The site to be bound, on a POTRA domain-containing protein from an Acidobacteriota bacterium, posed a mixed chemical problem. Acidic side chains, which are costly to pull out of water, lay beside nonpolar ones on its strands and loops. A 115-residue nanobody had to accommodate both.

Target sequence: MLRTFRAHETVIIFCMLFLIGHSQQAQEVPSEEHIDSVMAAKVASIKEYGLRETESSSEMSTRFSEEEIARFLSDSNHMPNSVRDIEIALARDNRFIASSVIDLDRIEVPRSDDLLNPMNYLQGQLPMVMEAKVYSETGRGRLEIERVELAGIELPDVLVREMIARYTRSANNPDGWDIDAFYVFPYRIEEVRVDSGEVIVVQ

Starting nanobody: QVQLQESGGGLVQAGGSLRLSCAASGSIYRIGSTTWYRQAPGKQREWVATMKRRGSLYYASSVEGRFTLSRDNAKNTVYLQMNSLKPEDTAVYYCNLLQSFTMYWGQGTQVTVSS

Computed backbone of the complex, before any changes:
């Protein structure tokens, strides 16, 4: 399997790593709520641990609540403007549900030549629900996307993979995110777990 | 466990109004994201409206301006006020609740709009 060096740095477990990577770029005035300040401190602690030149002898764990994750992902600096109102439900066994509203007028949706395909008729702002499982080990992780619904219509796996790759392309990741690949965590993160009501980052 | 009960459907003449209720029972601290869908005979299920947990409201273009979502957190109930009803609104209306990690569905309530 051919994977570029930079693809590993754009982990989409990196959604969870948005918590870590983007706090230092806050040019907009964020909310001054208690959750924001606590989350900023947690992100700073993760970065400080990972950037040390001398390894610590002790393991560190940082826990994030559902609200902290949802607020971080809903920040306009971390998600395209076509994705709004992200809510996260965290379950045991590394599983979660993410729900959002997608503005199809701000993205190009592949259209089918089959005129009876309901995807050809979707437009505007539509609710999306994603069910997924996190796999994490040995300093790397991936997401297994189990189900995606758009406006109550379950999307075919091929379409989901194409849309993810398309809308995660960047200068540093020109092919976009490959959901089948494992990605290396930054900041010496060894594991990311999802348990009931929380995300646990282990360093 | 959580159970949903839709109510408020019925027969109404075009131009009339109905209010649907989606009442959640069981161990619920605070009602989560709630979505209304509808399905007419022989058609695919259609999204109608969504209220996110934080209160943001989204409507399908076919109902915007005519339908209004609201909720009563004390009763764990979400309401869909349907005004200026048209025969095209005839369908079984379903409530979907995303609560914690589980999606719950009601049994549906029939809305029939006669001309």
């Amino acid at each position: 399997m051919l994977r570029t060096f930079r693809a590993h740095e754009t982990v989409i477990i990196f959604c969870m790593l948005f918590l870590i990577g983007h706090s230092q770029q806050a040019q907009e005035v964020p909310s001054e709520e208690h959750i924001d300040s606590v989350m900023a401190a947690k992100v700073a602690s993760i970065k400080e641990y990972g950037l040390r030149e001398t390894e610590s002898s002790s393991e560190m764990s940082t826990r994030f609540s559902e609200e902290e994750i949802a607020r971080f992902l809903s920040d306009s600096n971390h998600m395209p403007n076509s994705v709004r109102d992200i809510e996260i439900a965290l379950a045991r066994d590394n599983r979660f549900i993410a729900s959002s509203v997608i503005d199809l007028d701000r993205i190009e949706v592949p259209r089918s030549d089959d005129l009876l395909n309901p995807m050809n008729y979707l437009q505007g702002q539509l609710p999306m629900v994603m069910e997924a499982k996190v796999y994490s080990e040995t300093g790397r992780g991936r997401l297994e996307i189990e189900r995606v619904e758009l406006a109550g219509i379950e999307l075919p796996d091929v379409l989901v993979r194409e849309m993810i790759a398309r809308y995660t392309r960047s200068a540093n990741n020109p092919d976009g995110w490959d959901i089948d690949a494992f990605y290396v965590f930054p900041y010496r993160i060894e594991e990311v777990r999802v348990d009931s009501g929380e995300v646990i980052v282990v360093q | 466990q959580v159970q949903l009960q839709e109510s408020g459907g019925g027969l109404v003449q075009a131009g009339g109004s109905l209010r649907l209720s989606c009442a959640a029972s069981g161990s619920i601290y605070r009602i989560g994201s709630t979505t209304w869908y509808r399905q007419a005979p022989g058609k695919q299920r259609e999204w109608v409206a969504t209220m996110k947990r934080r209160g943001s409201l989204y409507y399908a273009s076919s109902v915007e301006g005519r339908f209004t979502l609201s909720r009563d957190n004390a009763k764990n109930t979400v309401y869909l006020q349907m005004n200026s009803l048209k025969p095209e609104d005839t369908a079984v209306y379903y409530c979907n609740l995303l609560q914690s990690f589980t999606m719950y569905w009601g049994q549906g309530t029939q809305v029939t709009v006669s001309s």

All structures and outcomes here were computed, and none was confirmed by experiment. Numbering runs sequentially along each chain, without an antibody scheme, and residues are the binder's unless assigned to the target. The starting nanobody served as the first working design.

## Candidate 1: K52A+R54H

The K52A+R54H variant, set against the working design, was predicted to be a much weaker binder. In CDR2, Lys52 had formed a salt bridge with target Glu87 and hydrogen bonds to target Ser99 and the Asp85 backbone, whereas Arg54 only grazed the surface. The variant could not be placed reliably, plausibly because alanine supplies none of those bonds.

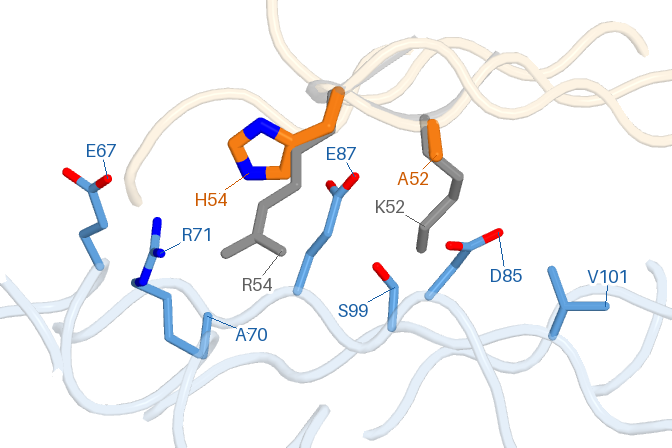
K52A+R54H near target Glu67, Asp85, Glu87 and Ser99, with old side chains gray, new ones orange and target residues blue. The close-ups each come from a single predicted structure, whose polar contacts are dashed; the text counts only contacts that most of the models share.

## Candidate 2: Y58M+S100Y

Variant Y58M+S100Y showed a large loss in predicted affinity. Tyr58 in CDR2 had hydrogen-bonded to target Asp85 and rested against target Val101 and Gln125, while Ser100 in CDR3 brushed target Ala89. No dependable binding mode emerged to show which mutation did the harm.

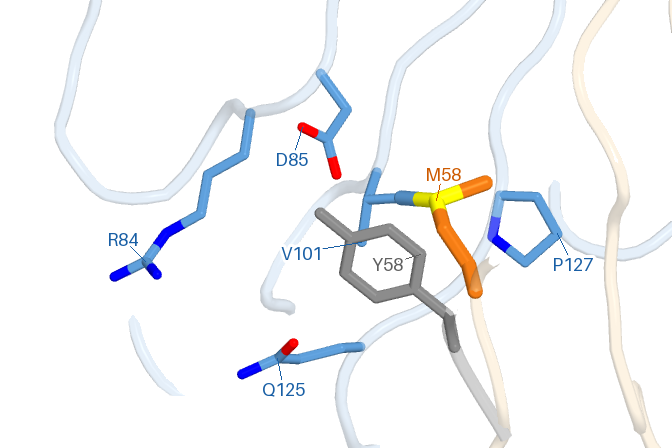
Y58M beside target Asp85, Val101 and Gln125.

## Candidate 3: S33T+S100N

S33T+S100N yielded a binder predicted to be about equivalent to the working design. Thr33 in CDR1 turned a glancing contact with target Glu87 into a hydrogen bond, and Asn100 found no lasting partner. The added bond brought no net benefit, and neither mutation was kept.

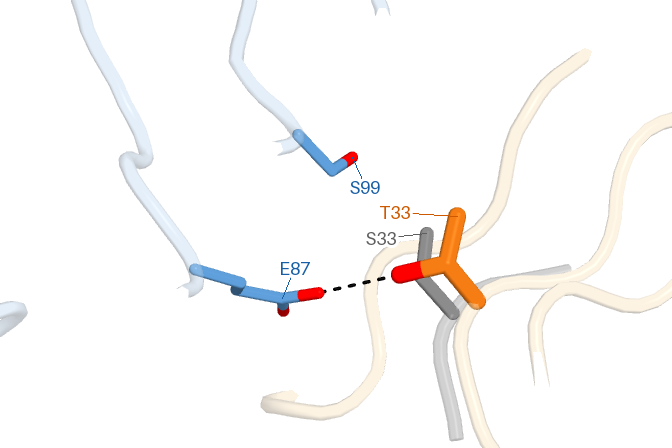
S33T beside target Glu87 and Ser99.

## Candidate 4: Y58I+F101Y

The Y58I+F101Y variant was modelled as a far weaker binder. Phe101 in CDR3 had covered a largely nonpolar patch at target Ala91, Arg95, Phe96 and Ile97. Tyrosine added a hydroxyl that may be costly to bury there, while Ile58 lacked the one that had reached target Asp85. The resulting pose was too uncertain to separate these effects.

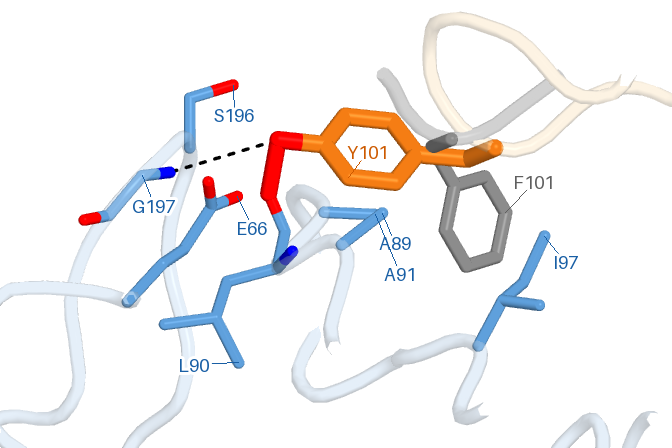
F101Y near target Ala89, Ala91 and Ile97.

## Candidate 5: S56T+Y58L

Variant S56T+Y58L showed essentially no change in computed affinity and was not adopted. In CDR2, Thr56 preserved serine's hydrogen bond to target Asp85. Leu58 gave up tyrosine's bond but lay against target Val101, Gln125 and Pro127. The pose shifted, adding packing by Thr50 and Lys52 that may have compensated.

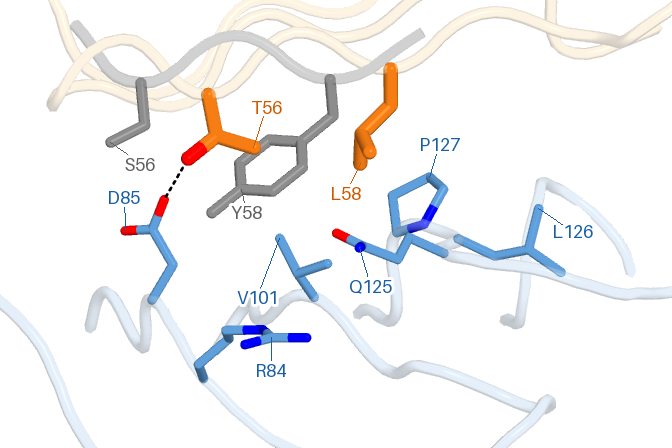
S56T+Y58L near target Asp85, Val101, Gln125 and Pro127.

## Candidate 6: K52Y+Y58Q+F101Q

K52Y+Y58Q+F101Q yielded a much looser predicted binder, with no trustworthy pose. It removed the charge facing target Glu87 and the rings lying on target Val101 and Ile97, so any of the mutations could have been responsible.

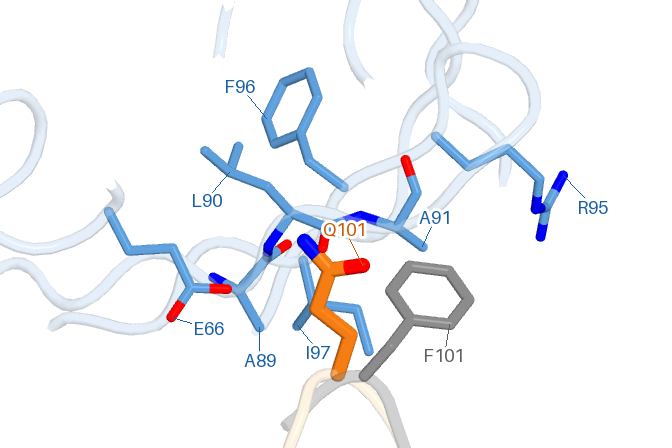
F101Q laid onto the earlier design's pose, near target Ala91, Phe96 and Ile97.

## Candidate 7: S56N+S100G

The S56N+S100G variant was predicted to be a much stronger binder and became the working design. Asn56 retained the hydrogen bond to target Asp85 and also packed against it. Gly100 only skimmed target Ala89 and Ile97, but framework Tyr37 now reached target Ala151, and CDR3 Met103 reached target Val129. Glycine's flexibility may have let CDR3 settle, although neither mutation was tested alone.

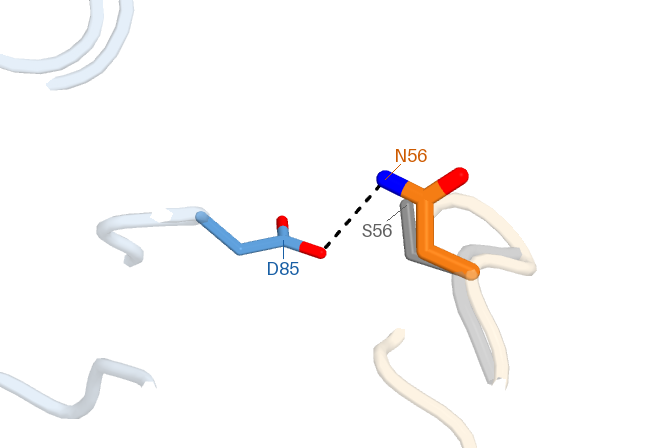
S56N beside target Asp85.

## Candidate 8: R54Y+Y58G

Variant R54Y+Y58G suffered a large loss in predicted affinity. In the new working design, Arg54 had formed a salt bridge with target Asp85 and hydrogen-bonded to the backbone of target Ile86. Removing its charge along with the Tyr58 side chain probably deprived that aspartate of partners, though the variant's geometry was unresolved.

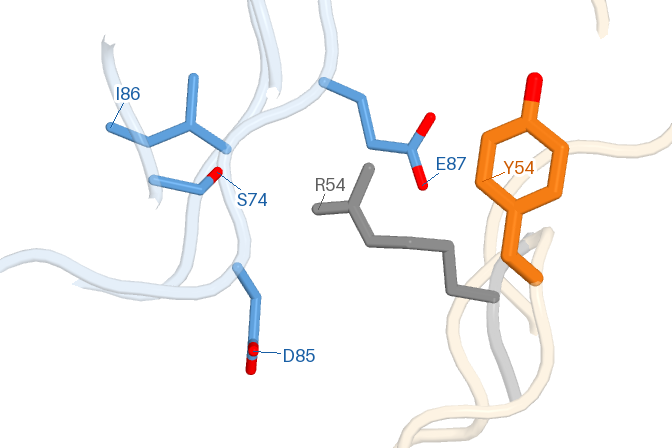
R54Y near target Asp85, Ile86 and Glu87.

## Candidate 9: K52P+F101N

K52P+F101N gave a far looser binder in the prediction, without a credible placement. Proline could not reproduce lysine's bonds to target Asp85, Glu87 and Ser99, and it restricts the backbone. Polar asparagine was also a likely mismatch for target Ala91 and Ile97.

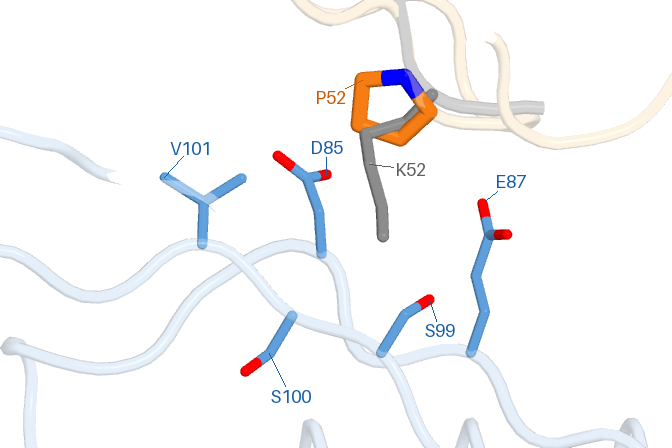
K52P near target Asp85, Glu87 and Ser99.

## Candidate 10: Y58R+F101V+M103K

The Y58R+F101V+M103K variant was computed to bind much more weakly. It put charges where Tyr58 and Met103 had touched target Val101 and Val129, and shortened the side chain over target Ile97. No reliable complex resulted, suggesting that positive charge is not welcome everywhere on a partly acidic site.

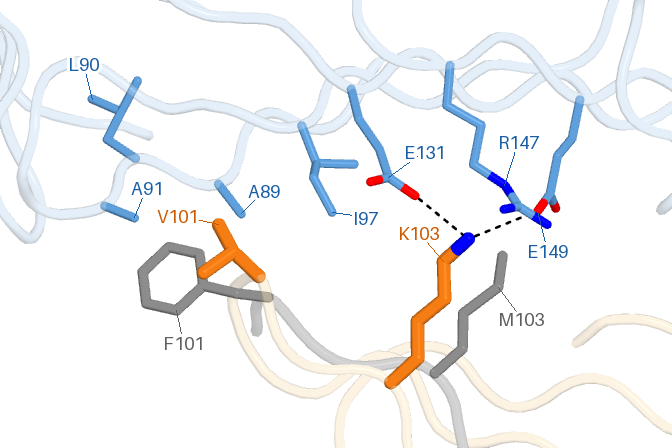
F101V+M103K near target Ala91, Ile97, Glu131 and Glu149.

## Candidate 11: F101T+M103L

Variant F101T+M103L showed a loss in predicted affinity. Thr101 touched target Ala89, Leu90 and Ala91 but no longer Ile97, and Leu103 lost methionine's hold on target Val129. Tyr37 and Arg54 also shed contacts. Poorer coverage of the nonpolar strand surface was a likely cause.

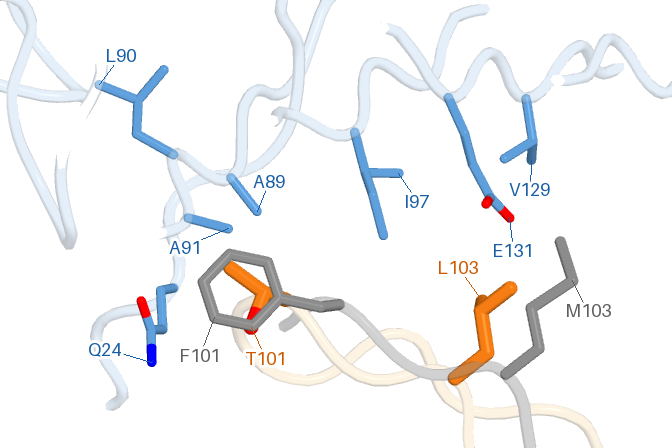
F101T+M103L near target Ala89, Ala91, Ile97 and Val129.

## Candidate 12: R53S+L98E

R53S+L98E yielded a looser modelled binder. In CDR3, Leu98 had rested on target Ile97, whereas Glu98 hydrogen-bonded to target Ser99 but brought negative charge close to target Glu87. Ser53 in CDR2 and Ser33 both gained hydrogen bonds to that target glutamate, yet repulsion and lost packing apparently outweighed them.

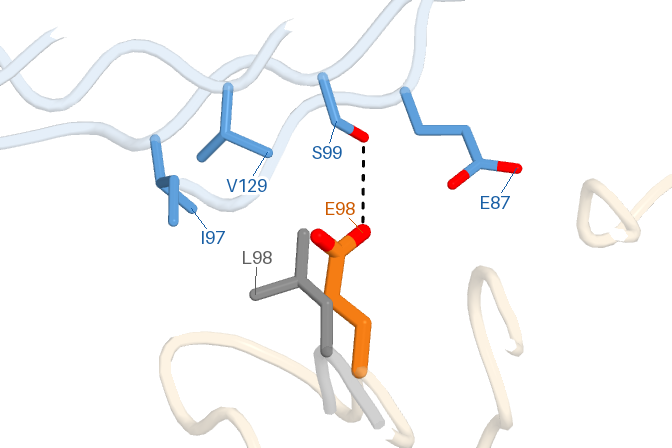
L98E near target Glu87, Ile97 and Ser99.

## Candidate 13: S33Q+F101L

The S33Q+F101L variant was predicted to be a stronger binder, and both mutations were carried forward. The longer Gln33 reached target Ser99 with a hydrogen bond. Leu101 retained target Ala91 and Ile97 and added Ala89, Arg95 and Phe96, so this patch did not appear to need an aromatic ring. Arg54 gained a salt bridge to target Glu87 and Leu98 reached target Val129, while Tyr58 left target Gln125.

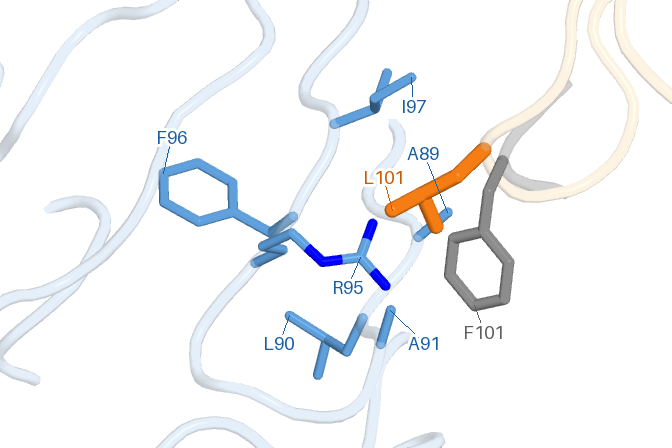
F101L among target Ala89, Ala91, Arg95, Phe96 and Ile97.

## Candidate 14: K52S+N56S

Variant K52S+N56S showed a steep loss in computed affinity and had no dependable pose. Serine at 56 had already supported a bond to target Asp85 in the starting design. Suspicion therefore fell mainly on Ser52, uncharged and probably too short to link target Asp85, Glu87 and Ser99.

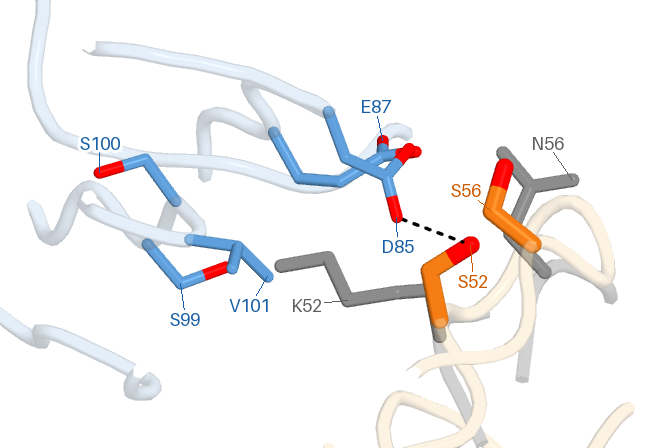
K52S+N56S near target Asp85, Glu87 and Ser99.

## Candidate 15: I31V+G32L+M103F

I31V+G32L+M103F yielded a tighter predicted binder, which became the working design. In CDR1, position 31 still made no lasting contact, but Leu32 covered target Glu87, Ile88, Ala89 and Ser99, which glycine had not engaged. Phe103 spanned target Ile97 as well as Val129. Arg30 gained salt bridges to target Glu66 and Glu67, while CDR2 surrendered some contacts with target Glu87. Both the added packing and the charge pairing may have contributed.

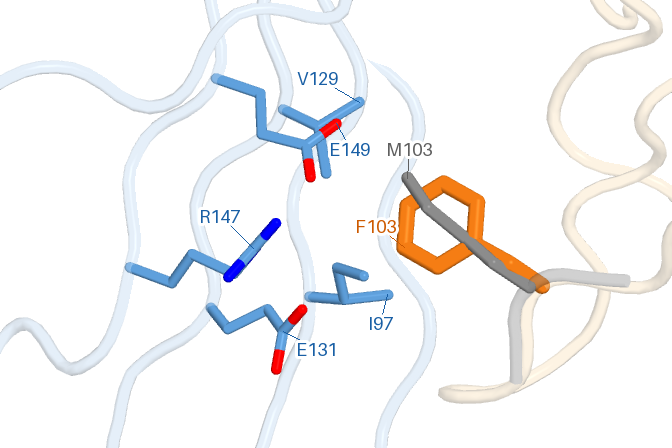
M103F near target Ile97 and Val129.

## Candidate 16: R30E+L32R+Y58D

The R30E+L32R+Y58D variant was predicted to be a far weaker binder. Its placement was uncertain, but repulsion was a reasonable explanation: Glu30 reversed the charge facing target Glu66, Glu67 and Glu87, and Asp58 put an acid where tyrosine had bonded to target Asp85. Arg32 also replaced a nonpolar packing group.

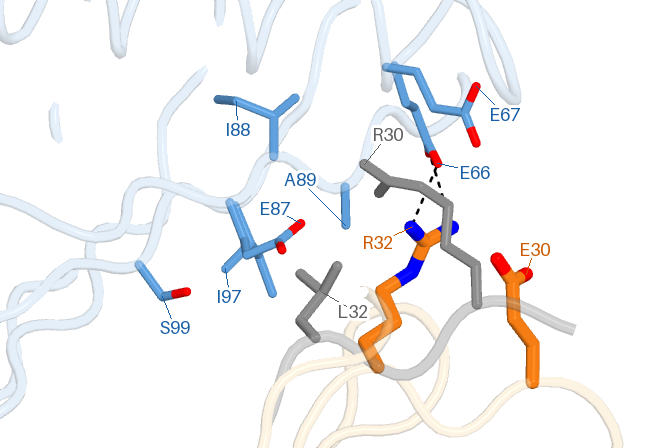
R30E+L32R near target Glu66, Glu67, Glu87 and Ile88.

## Candidate 17: L32M+Y58I

Variant L32M+Y58I left predicted affinity about unchanged and was not retained. Met32 covered much the same strand as leucine and reached target Ile97 and Ala98. Ile58 lay against target Val101, Leu126 and Pro127. This packing may have offset the hydrogen bonds lost from Tyr58 and Gln33. Since Ile58 was tolerable here, the loss in candidate 4 may have reflected F101Y or the different background.

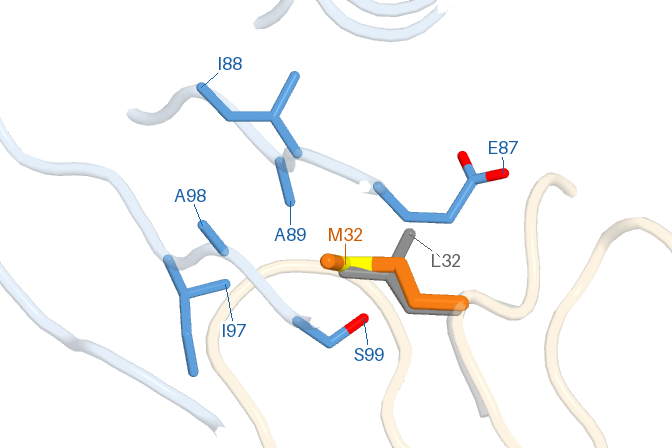
L32M near target Glu87, Ile88, Ala89 and Ile97.

## Candidate 18: R53Q+Y58K+G100P

R53Q+Y58K+G100P yielded a much looser binder in the prediction. It removed the Arg53 salt bridge to target Glu67, put a charge at the position facing target Val101, and probably stiffened CDR3. Without a reliable pose, these effects could not be told apart.

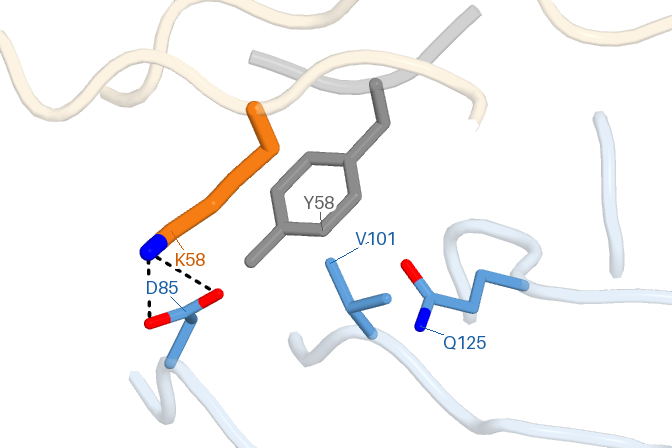
Y58K near target Asp85, Val101 and Gln125.

## What this target wants

The best design overall was candidate 15, combining I31V+G32L+S33Q+S56N+S100G+F101L+M103F. It was predicted to bind far better than the starting nanobody, with a confidently modelled interface.

Final sequence: QVQLQESGGGLVQAGGSLRLSCAASGSIYRVLQTTWYRQAPGKQREWVATMKRRGNLYYASSVEGRFTLSRDNAKNTVYLQMNSLKPEDTAVYYCNLLQGLTFYWGQGTQVTVSS

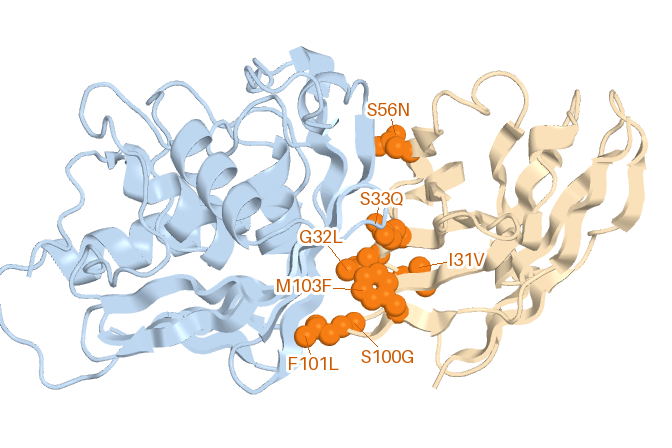
The final complex, with the target pale blue, the binder pale orange and side chains that differ from the start as orange spheres.

At the acidic part of the site, the predictions favored positive charges and hydrogen-bond donors: Arg30, Arg53 and Arg54 toward target Glu66, Glu67 and Glu87, and Gln33, Lys52 and Asn56 around target Asp85 and Ser99. Every candidate lacking Lys52 fared much worse, although each carried other mutations too.

Across the strands they favored substantial nonpolar side chains, with Leu32, Leu98, Leu101 and Phe103 covering target Ala89, Ala91, Ile97 and Val129, and glycine at 100. Framework Tyr37 and Trp47 supplied further packing. Position 58 accepted tyrosine or, in some combinations, leucine or isoleucine.

The predictions argued against acids facing the target's carboxylates, charged or tiny residues at 58, and polar or short ones at 101. Because mutations were always tested together, these preferences remain inferences.